Researcher: Which surface does this minibinder cover on its target, a zinc ribbon domain-containing protein from Eubacteriales?

Target: MKFIARKPVVRTEVYRKYGFTYVEHKPCYCPRCNHVLNAGPNFQPKYCSECGQKIDFSEVKWEEEKILEHAGRRLANE

Starting binder: GPGALTKEDVEIGAEIFREMRKQGLSTAEIVKIFKKFFRENVKEVKKTFSKNQLRSYKRDFPRLLKLILKKVS

The two are predicted to dock like this:
Amino acid sequence: MKFIARKPVVRTEVYRKYGFTYVEHKPCYCPRCNHVLNAGPNFQPKYCSECGQKIDFSEVKWEEEKILEHAGRRLANE
Amino acid sequence: GPGALTKEDVEIGAEIFREMRKQGLSTAEIVKIFKKFFRENVKEVKKTFSKNQLRSYKRDFPRLLKLILKKVS
Repeated sequence: MKFIARKPVVRTEVYRKYGFTYVEHKPCYCPRCNHVLNAGPNFQPKYCSECGQKIDFSEVKWEEEKILEHAGRRLANE
Repeated sequence: GPGALTKEDVEIGAEIFREMRKQGLSTAEIVKIFKKFFRENVKEVKKTFSKNQLRSYKRDFPRLLKLILKKVS
């Protein structure tokens, strides 16, 4: 079953970049073992590094990280 | 890519740096604080960063500090 390609699980998550900027990003996770995949628009691994599940990235939309507005600061990134 | 160092990161960091300097902190004190908060932040982001993303993030932080210091000089 792991040699049949499966699509990654993409989640919308927020992290605090360098401790001072709230950023929305969409990491990809292995559908079999839920390990985070080292994947982006310029690199898509064929297999999960933890469990060997073959991954099909063909339908993933590669969006840039989105800076969320934080207190007292205008964020103009689009 | 995700977590990559951007121009906006430097601008935000410089603004925070200037505010801390207005409050009377020295450059050395501000740098120590930025480094301390980054160490705690690494523990937080490793939950959603791959090993390669985390490695790049750690490598990019000294670059961020350098660019901030240049911008606020």

Modeller: Its three helices and adjoining loops cover the target's strands and turn from Glu13 to Thr21, including the aromatic Tyr15, Tyr18 and Phe20, and reach His25, Asn38, Glu65 and Ile67. Every structure and change in binding here is computed from predicted interfaces, not measured.

Researcher: The opening round combines G3Q, K47E, F49I and Y57D in the binder. What do those positions do?

Modeller: Gly3 makes backbone hydrogen bonds to target Tyr15 and Glu65, and Lys47 grazes target Tyr29. Phe49 rests on the target's Tyr15 and His25, while Tyr57 lies against its Tyr18 and hydrogen-bonds to that backbone. The combination is predicted to be severely damaging. No reliable pose emerges, and no single mutation can be blamed.

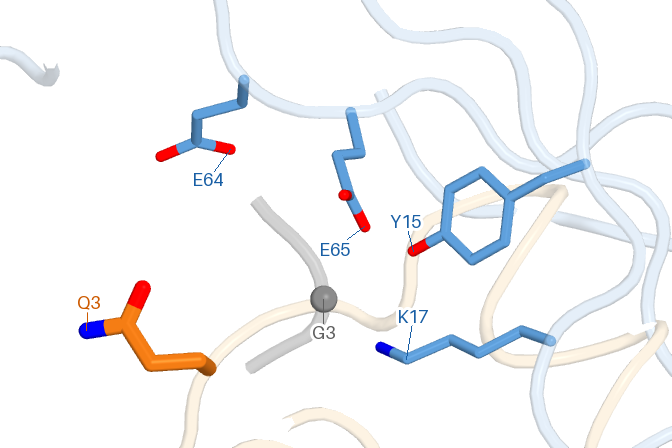
G3Q overlaid on the earlier pose near target Tyr15, Lys17 and Glu65, with the old side chain gray, the new orange and target residues blue. Only one of the repeated predictions is pictured each time, with dashes for its possible hydrogen bonds; the discussion ignores those that don't recur across predictions.

Researcher: What about E11F?

Modeller: Glu11, in the binder's first helix, has no steady target contact. The variant ranks about level with the start. Phenylalanine finds no partner either, which probably explains the indifference.

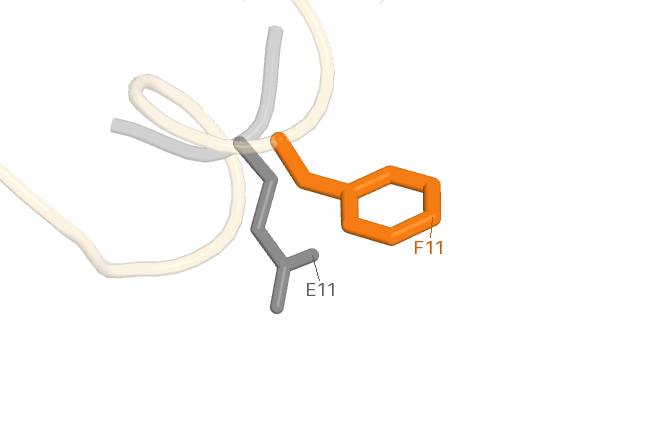
E11F, with no target residue close enough to draw.

Researcher: And F61Y?

Modeller: Phe61, in the binder's third helix, leans on target Tyr18. The mutation is predicted to be tolerated, without a gain. Tyrosine keeps that contact, so the added hydroxyl seems to matter little.

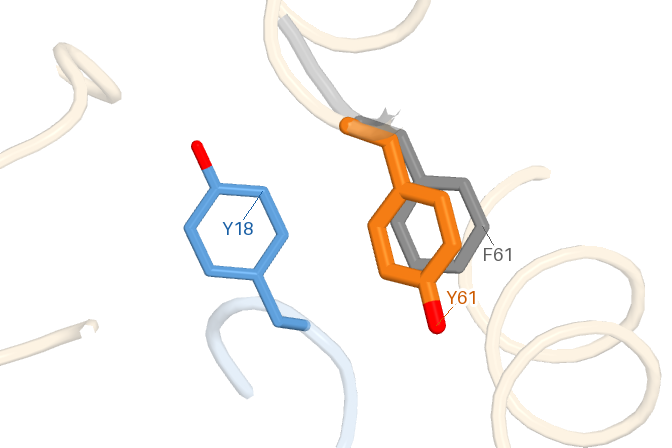
F61Y beside target Tyr18.

Researcher: How do P2A, E11D, E15Q and Y57Q fare together?

Modeller: Pro2 touches target Glu65, Glu11 is free, Glu15 brushes target Arg73, and Tyr57 holds target Tyr18. Predicted affinity is essentially unchanged. Ala2 loosens its contact, while Gln15 bonds to the backbone of target Gly72. Gln57 bonds to the target backbone at Arg16 and Tyr18, as binder Asn41 loses those same bonds. Gains and losses may cancel.

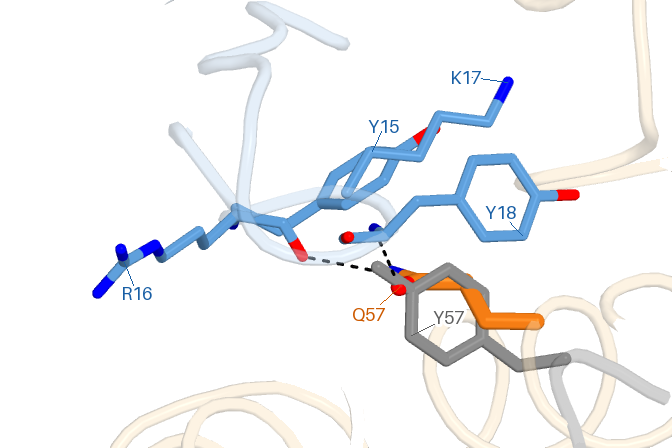
Y57Q near target Arg16, Lys17 and Tyr18, with the old binder overlaid on the new pose.

Researcher: What happens with S50K and Q53M?

Modeller: Ser50, in the loop before the binder's third helix, hydrogen-bonds to target Asn38, which Gln53 only skims. The pair ranks far lower, with no dependable pose. Lysine may be too long for serine's place, though the two mutations aren't separated here.

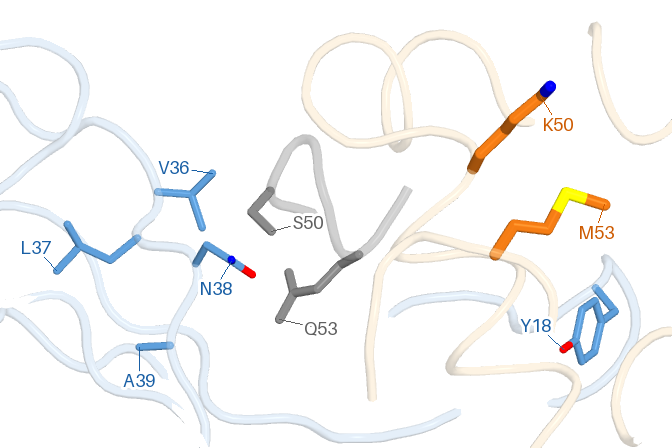
S50K and Q53M overlaid on the earlier pose near target Val36, Leu37 and Asn38.

Researcher: Take E15H, K47E, F61Y and L64D.

Modeller: Glu15 and Lys47 lightly touch target Arg73 and Tyr29, respectively, while Phe61 and Leu64 both meet target Tyr18. This set is expected to hurt badly, and its placement is uncertain. F61Y was tolerated alone, so suspicion falls on the others. Asp64, for instance, puts a charge into a hydrophobic cluster.

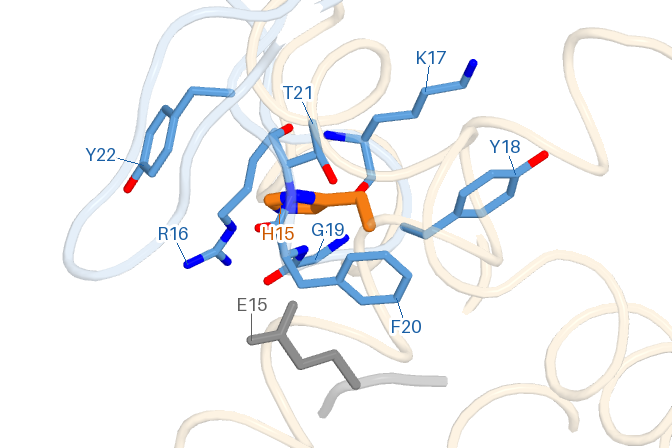
E15H overlaid on the earlier pose, with target residues Arg16 through Tyr22.

Researcher: What do D9M and L64I do?

Modeller: Asp9, in the binder's first helix, forms a salt bridge with target Lys17 and, like Leu64, contacts target Tyr18. The pair is predicted to bind about as well as the start. Ile64 keeps its contact. Met9 gives up the salt bridge but also reaches target Phe20, Thr21 and Ile67, so broader packing may compensate.

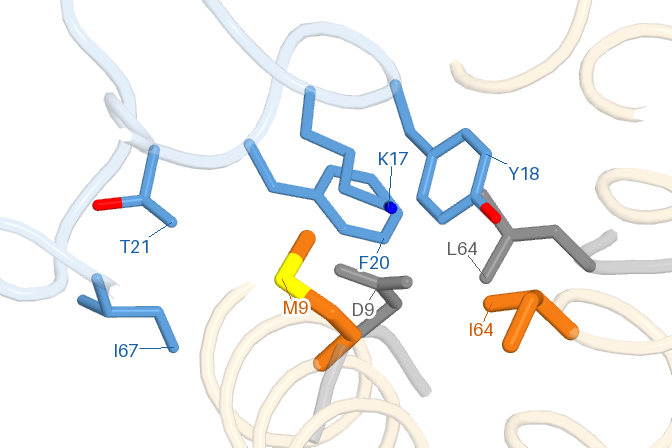
D9M and L64I among target Lys17, Tyr18, Phe20, Thr21 and Ile67.

Researcher: And Y57G alone?

Modeller: It removes the binder side chain that covers target Tyr18 and bonds to its backbone. Predicted affinity is lower. Glycine scarcely reaches Tyr18, and binder Phe61 loses hold of it too. Since glutamine was tolerated in combination, packing plus a hydrogen bond may matter more than the ring itself.

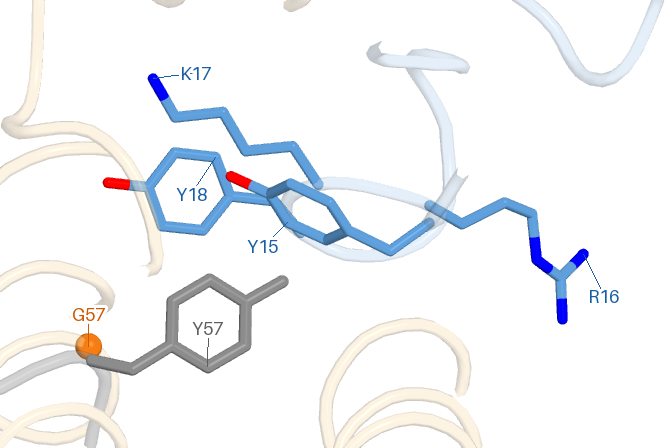
Y57G beside target Tyr15, Arg16, Lys17 and Tyr18.

Researcher: Suppose Y57Q comes with E15D.

Modeller: Tyr57 starts against target Tyr18, with Glu15 just reaching target Arg73. The ranking hardly moves. The pose shifts and Asp15 has no lasting contact, but Gln57 again bonds to the target backbone at Arg16 and Tyr18 as binder Asn41 lets go. That looks like an even trade.

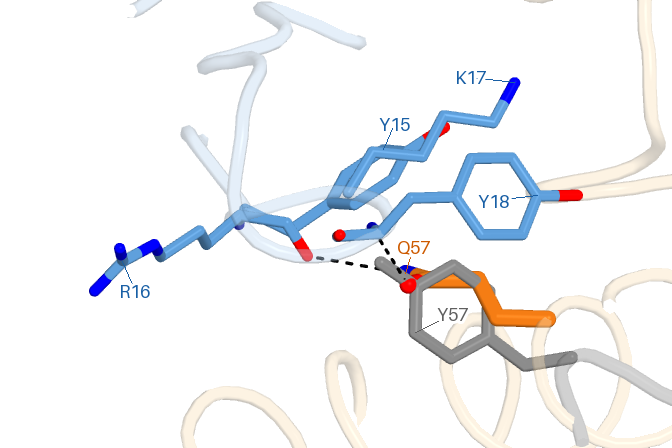
Y57Q near target Tyr15 through Tyr18, with the old binder overlaid on the new pose.

Researcher: How about S50N with Y57W?

Modeller: These replace the binder's hydrogen-bond partners for target Asn38 and the target Tyr18 backbone. The variant is predicted to bind far worse, with no trustworthy pose. Both side chains grow, and either could crowd its site.

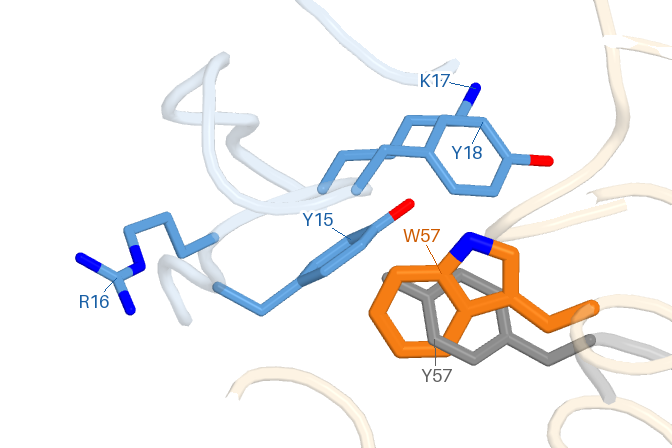
Y57W beside target Tyr15 through Tyr18.

Researcher: What does I12M change?

Modeller: Ile12, in the binder's first helix, sits against target Phe20 and Thr21. The mutation is expected to hurt. Methionine keeps Phe20 but exchanges Thr21 for target His70, and binder Leu5 loses target Tyr18. A compact, branched side chain may seat the helix better than a flexible one.

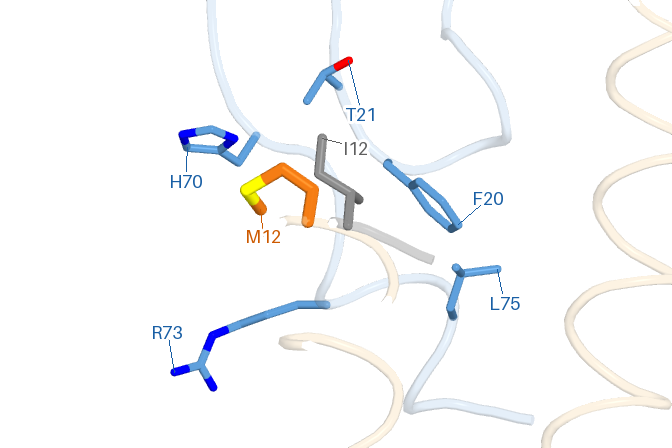
I12M near target Phe20, Thr21 and His70.

Researcher: And G1S?

Modeller: Gly1, at the binder's tip, has only a glancing contact with target Glu65. Serine is predicted to be neutral. It makes no steady contact, so there is probably little at stake.

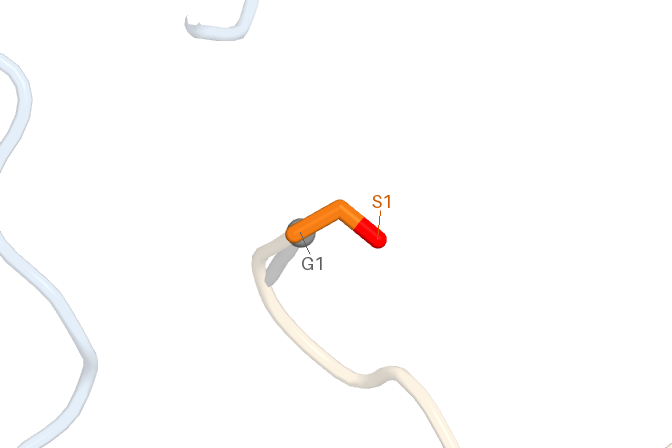
G1S, with no target residue near enough to show.

Researcher: What about S50F by itself?

Modeller: Ser50 nestles against target Asn38 and hydrogen-bonds to it. The mutation ranks far lower and yields no reliable pose. Phenylalanine adds bulk and removes the hydroxyl. With the lysine and asparagine variants, this suggests a tight site suited to serine, although only phenylalanine is isolated.

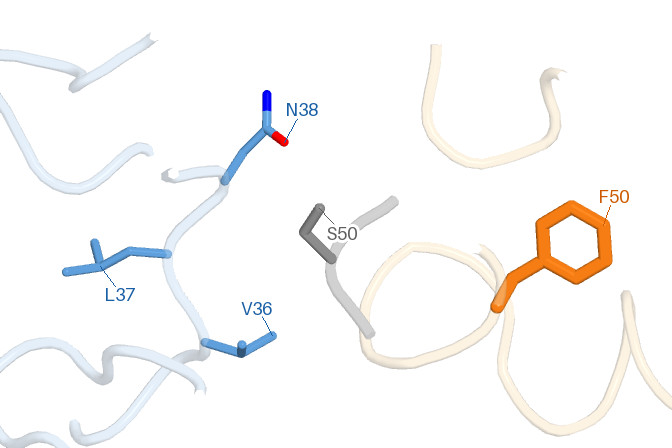
S50F overlaid on the earlier pose near target Val36, Leu37 and Asn38.

Researcher: How do M20L and K47R compare with the best design so far?

Modeller: That is still the start, where binder Met20 has no steady target contact and Lys47, in the second helix, grazes target Tyr29. The pair is predicted to be advantageous, and both carry forward. Leu20 remains unengaged, while Arg47 forms a salt bridge with target Glu13. That bridge is a plausible cause, and could explain some of the trouble in the K47E variants, but neither mutation is isolated.

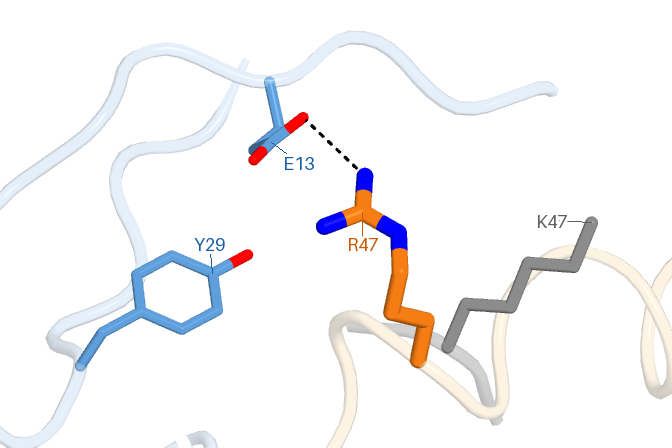
K47R near target Glu13 and Tyr29.

Researcher: On that background, what does D9Q do?

Modeller: Asp9 pairs with target Lys17 and touches target Tyr18. Predicted affinity is lower, so aspartate stays. Gln9 hydrogen-bonds to target Thr21 but loses both original contacts, and binder Gly3 loses its bond to target Tyr15. Glutamine seems to offer neither aspartate's charge nor methionine's broad packing.

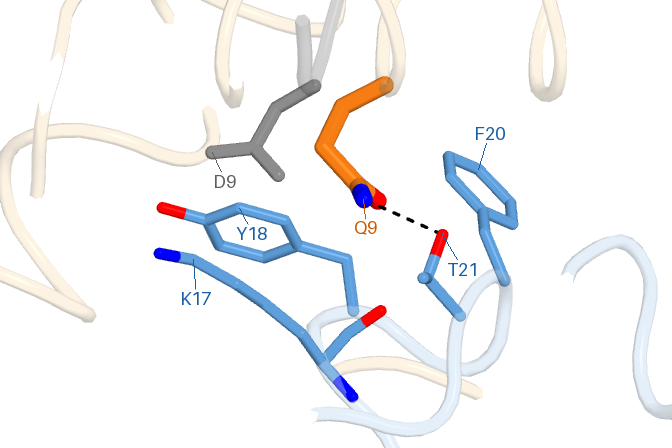
D9Q among target Lys17, Tyr18, Phe20 and Thr21.

Researcher: And N41S?

Modeller: Asn41, in the binder's second helix, bonds to the target backbone at Arg16 and Tyr18 and lies against Tyr18 and Gly19. The variant ranks higher and becomes the best design so far. Ser41 keeps the Arg16 bond and the Tyr18 packing, while binder Glu44 gains contact with target Tyr15 and a bond to the Arg16 backbone. The smaller side chain may let the helix settle against the strand.

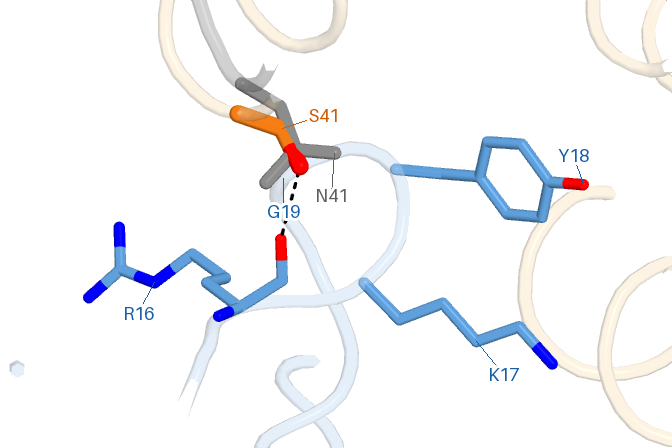
N41S beside target Arg16 through Gly19.

Researcher: What comes of Q23E, L25Y, F37P and N52Q?

Modeller: Gln23 brushes target Arg74, Leu25 has no steady partner, Phe37 meets target Leu75, and Asn52 meets target Asn38. Together they are expected to help, and all four are kept. Glu23 forms a salt bridge with target Arg73, Tyr25 reaches target Ala76, Pro37 touches target Gly19 and Leu75, and Gln52 stays on Asn38. Fuller coverage of the target's C-terminal helix may be responsible, though the credit can't be divided.

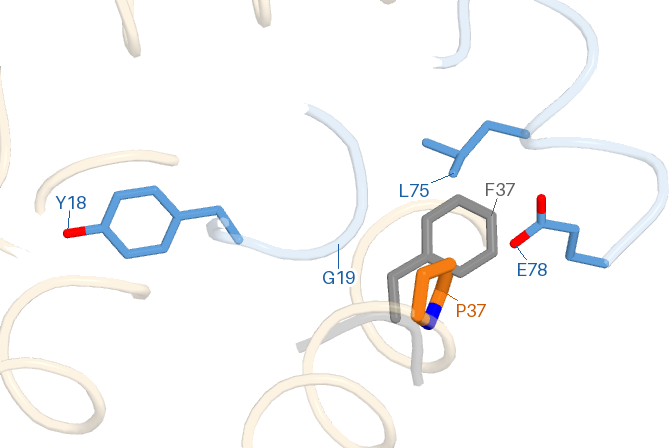
F37P near target Tyr18, Gly19 and Leu75.

Researcher: What about I12L, G13K, F34R and D60S?

Modeller: Ile12 now contacts target Phe20 and His70, and Phe34 contacts target Phe20 and Leu75. Gly13 and Asp60 just reach target Phe20 and Tyr18, respectively. The set is predicted to be strongly damaging, and no dependable pose remains. Two long, charged side chains beside a hydrophobic patch are a likely problem, but none of the four is isolated.

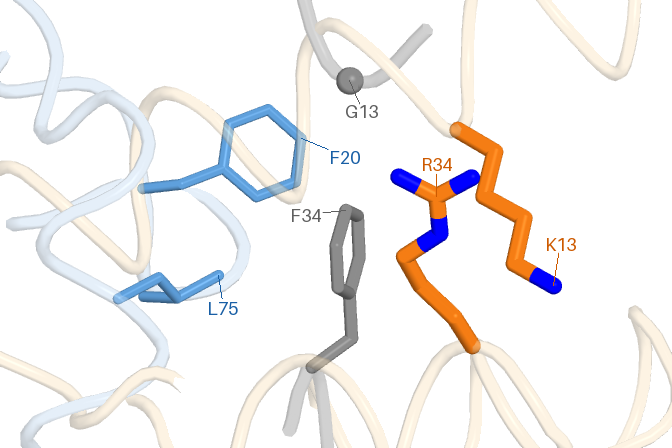
F34R and G13K overlaid on the earlier pose near target Phe20 and Leu75.

Researcher: Which design is best overall?

Modeller: The one carrying M20L, Q23E, L25Y, F37P, N41S, K47R and N52Q. It is predicted to bind far better than the start, with a confidently modelled interface.

Final binder: GPGALTKEDVEIGAEIFRELRKEGYSTAEIVKIFKKPFRESVKEVKRTFSKQQLRSYKRDFPRLLKLILKKVS

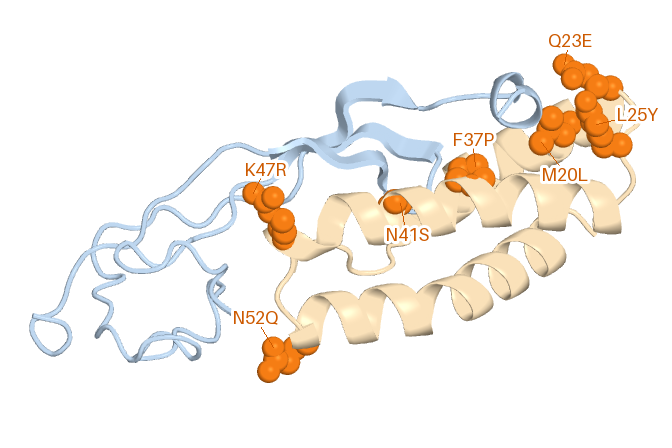
The final complex, with the target pale blue, the binder pale orange and side chains that differ from the start as orange spheres.

Researcher: So what does this target want from a binder?

Modeller: The predictions favor hydrophobic cover for its aromatic residues. Binder Leu5, Phe38, Tyr57 and Leu64 surround target Tyr18; binder Ile12, Ile16 and Phe34 cover target Phe20; and binder Val45 and Phe49 meet target Tyr15. The target backbone from Tyr15 to Tyr18 takes hydrogen bonds from binder Gly3, Ala4, Ser41, Glu44 and Tyr57. Binder position 57 seems to need both packing and hydrogen bonding, from tyrosine or glutamine, while small serines suit positions 41 and 50.

Around that core, they favor complementary charge, with binder Asp9 at target Lys17 and binder Glu23 at target Arg73, plus packing on target Leu75 and Ala76. Binder Arg47 belongs to a favored pair, though its bridge to target Glu13 isn't evident in the final model.

They argue against bulk at binder position 50, glycine at 57, methionine at 12 and glutamine at 9. Less certainly, since the evidence comes from combined mutations, they disfavor glutamate at 47 and new charges in the hydrophobic patches around target Tyr18 and Phe20.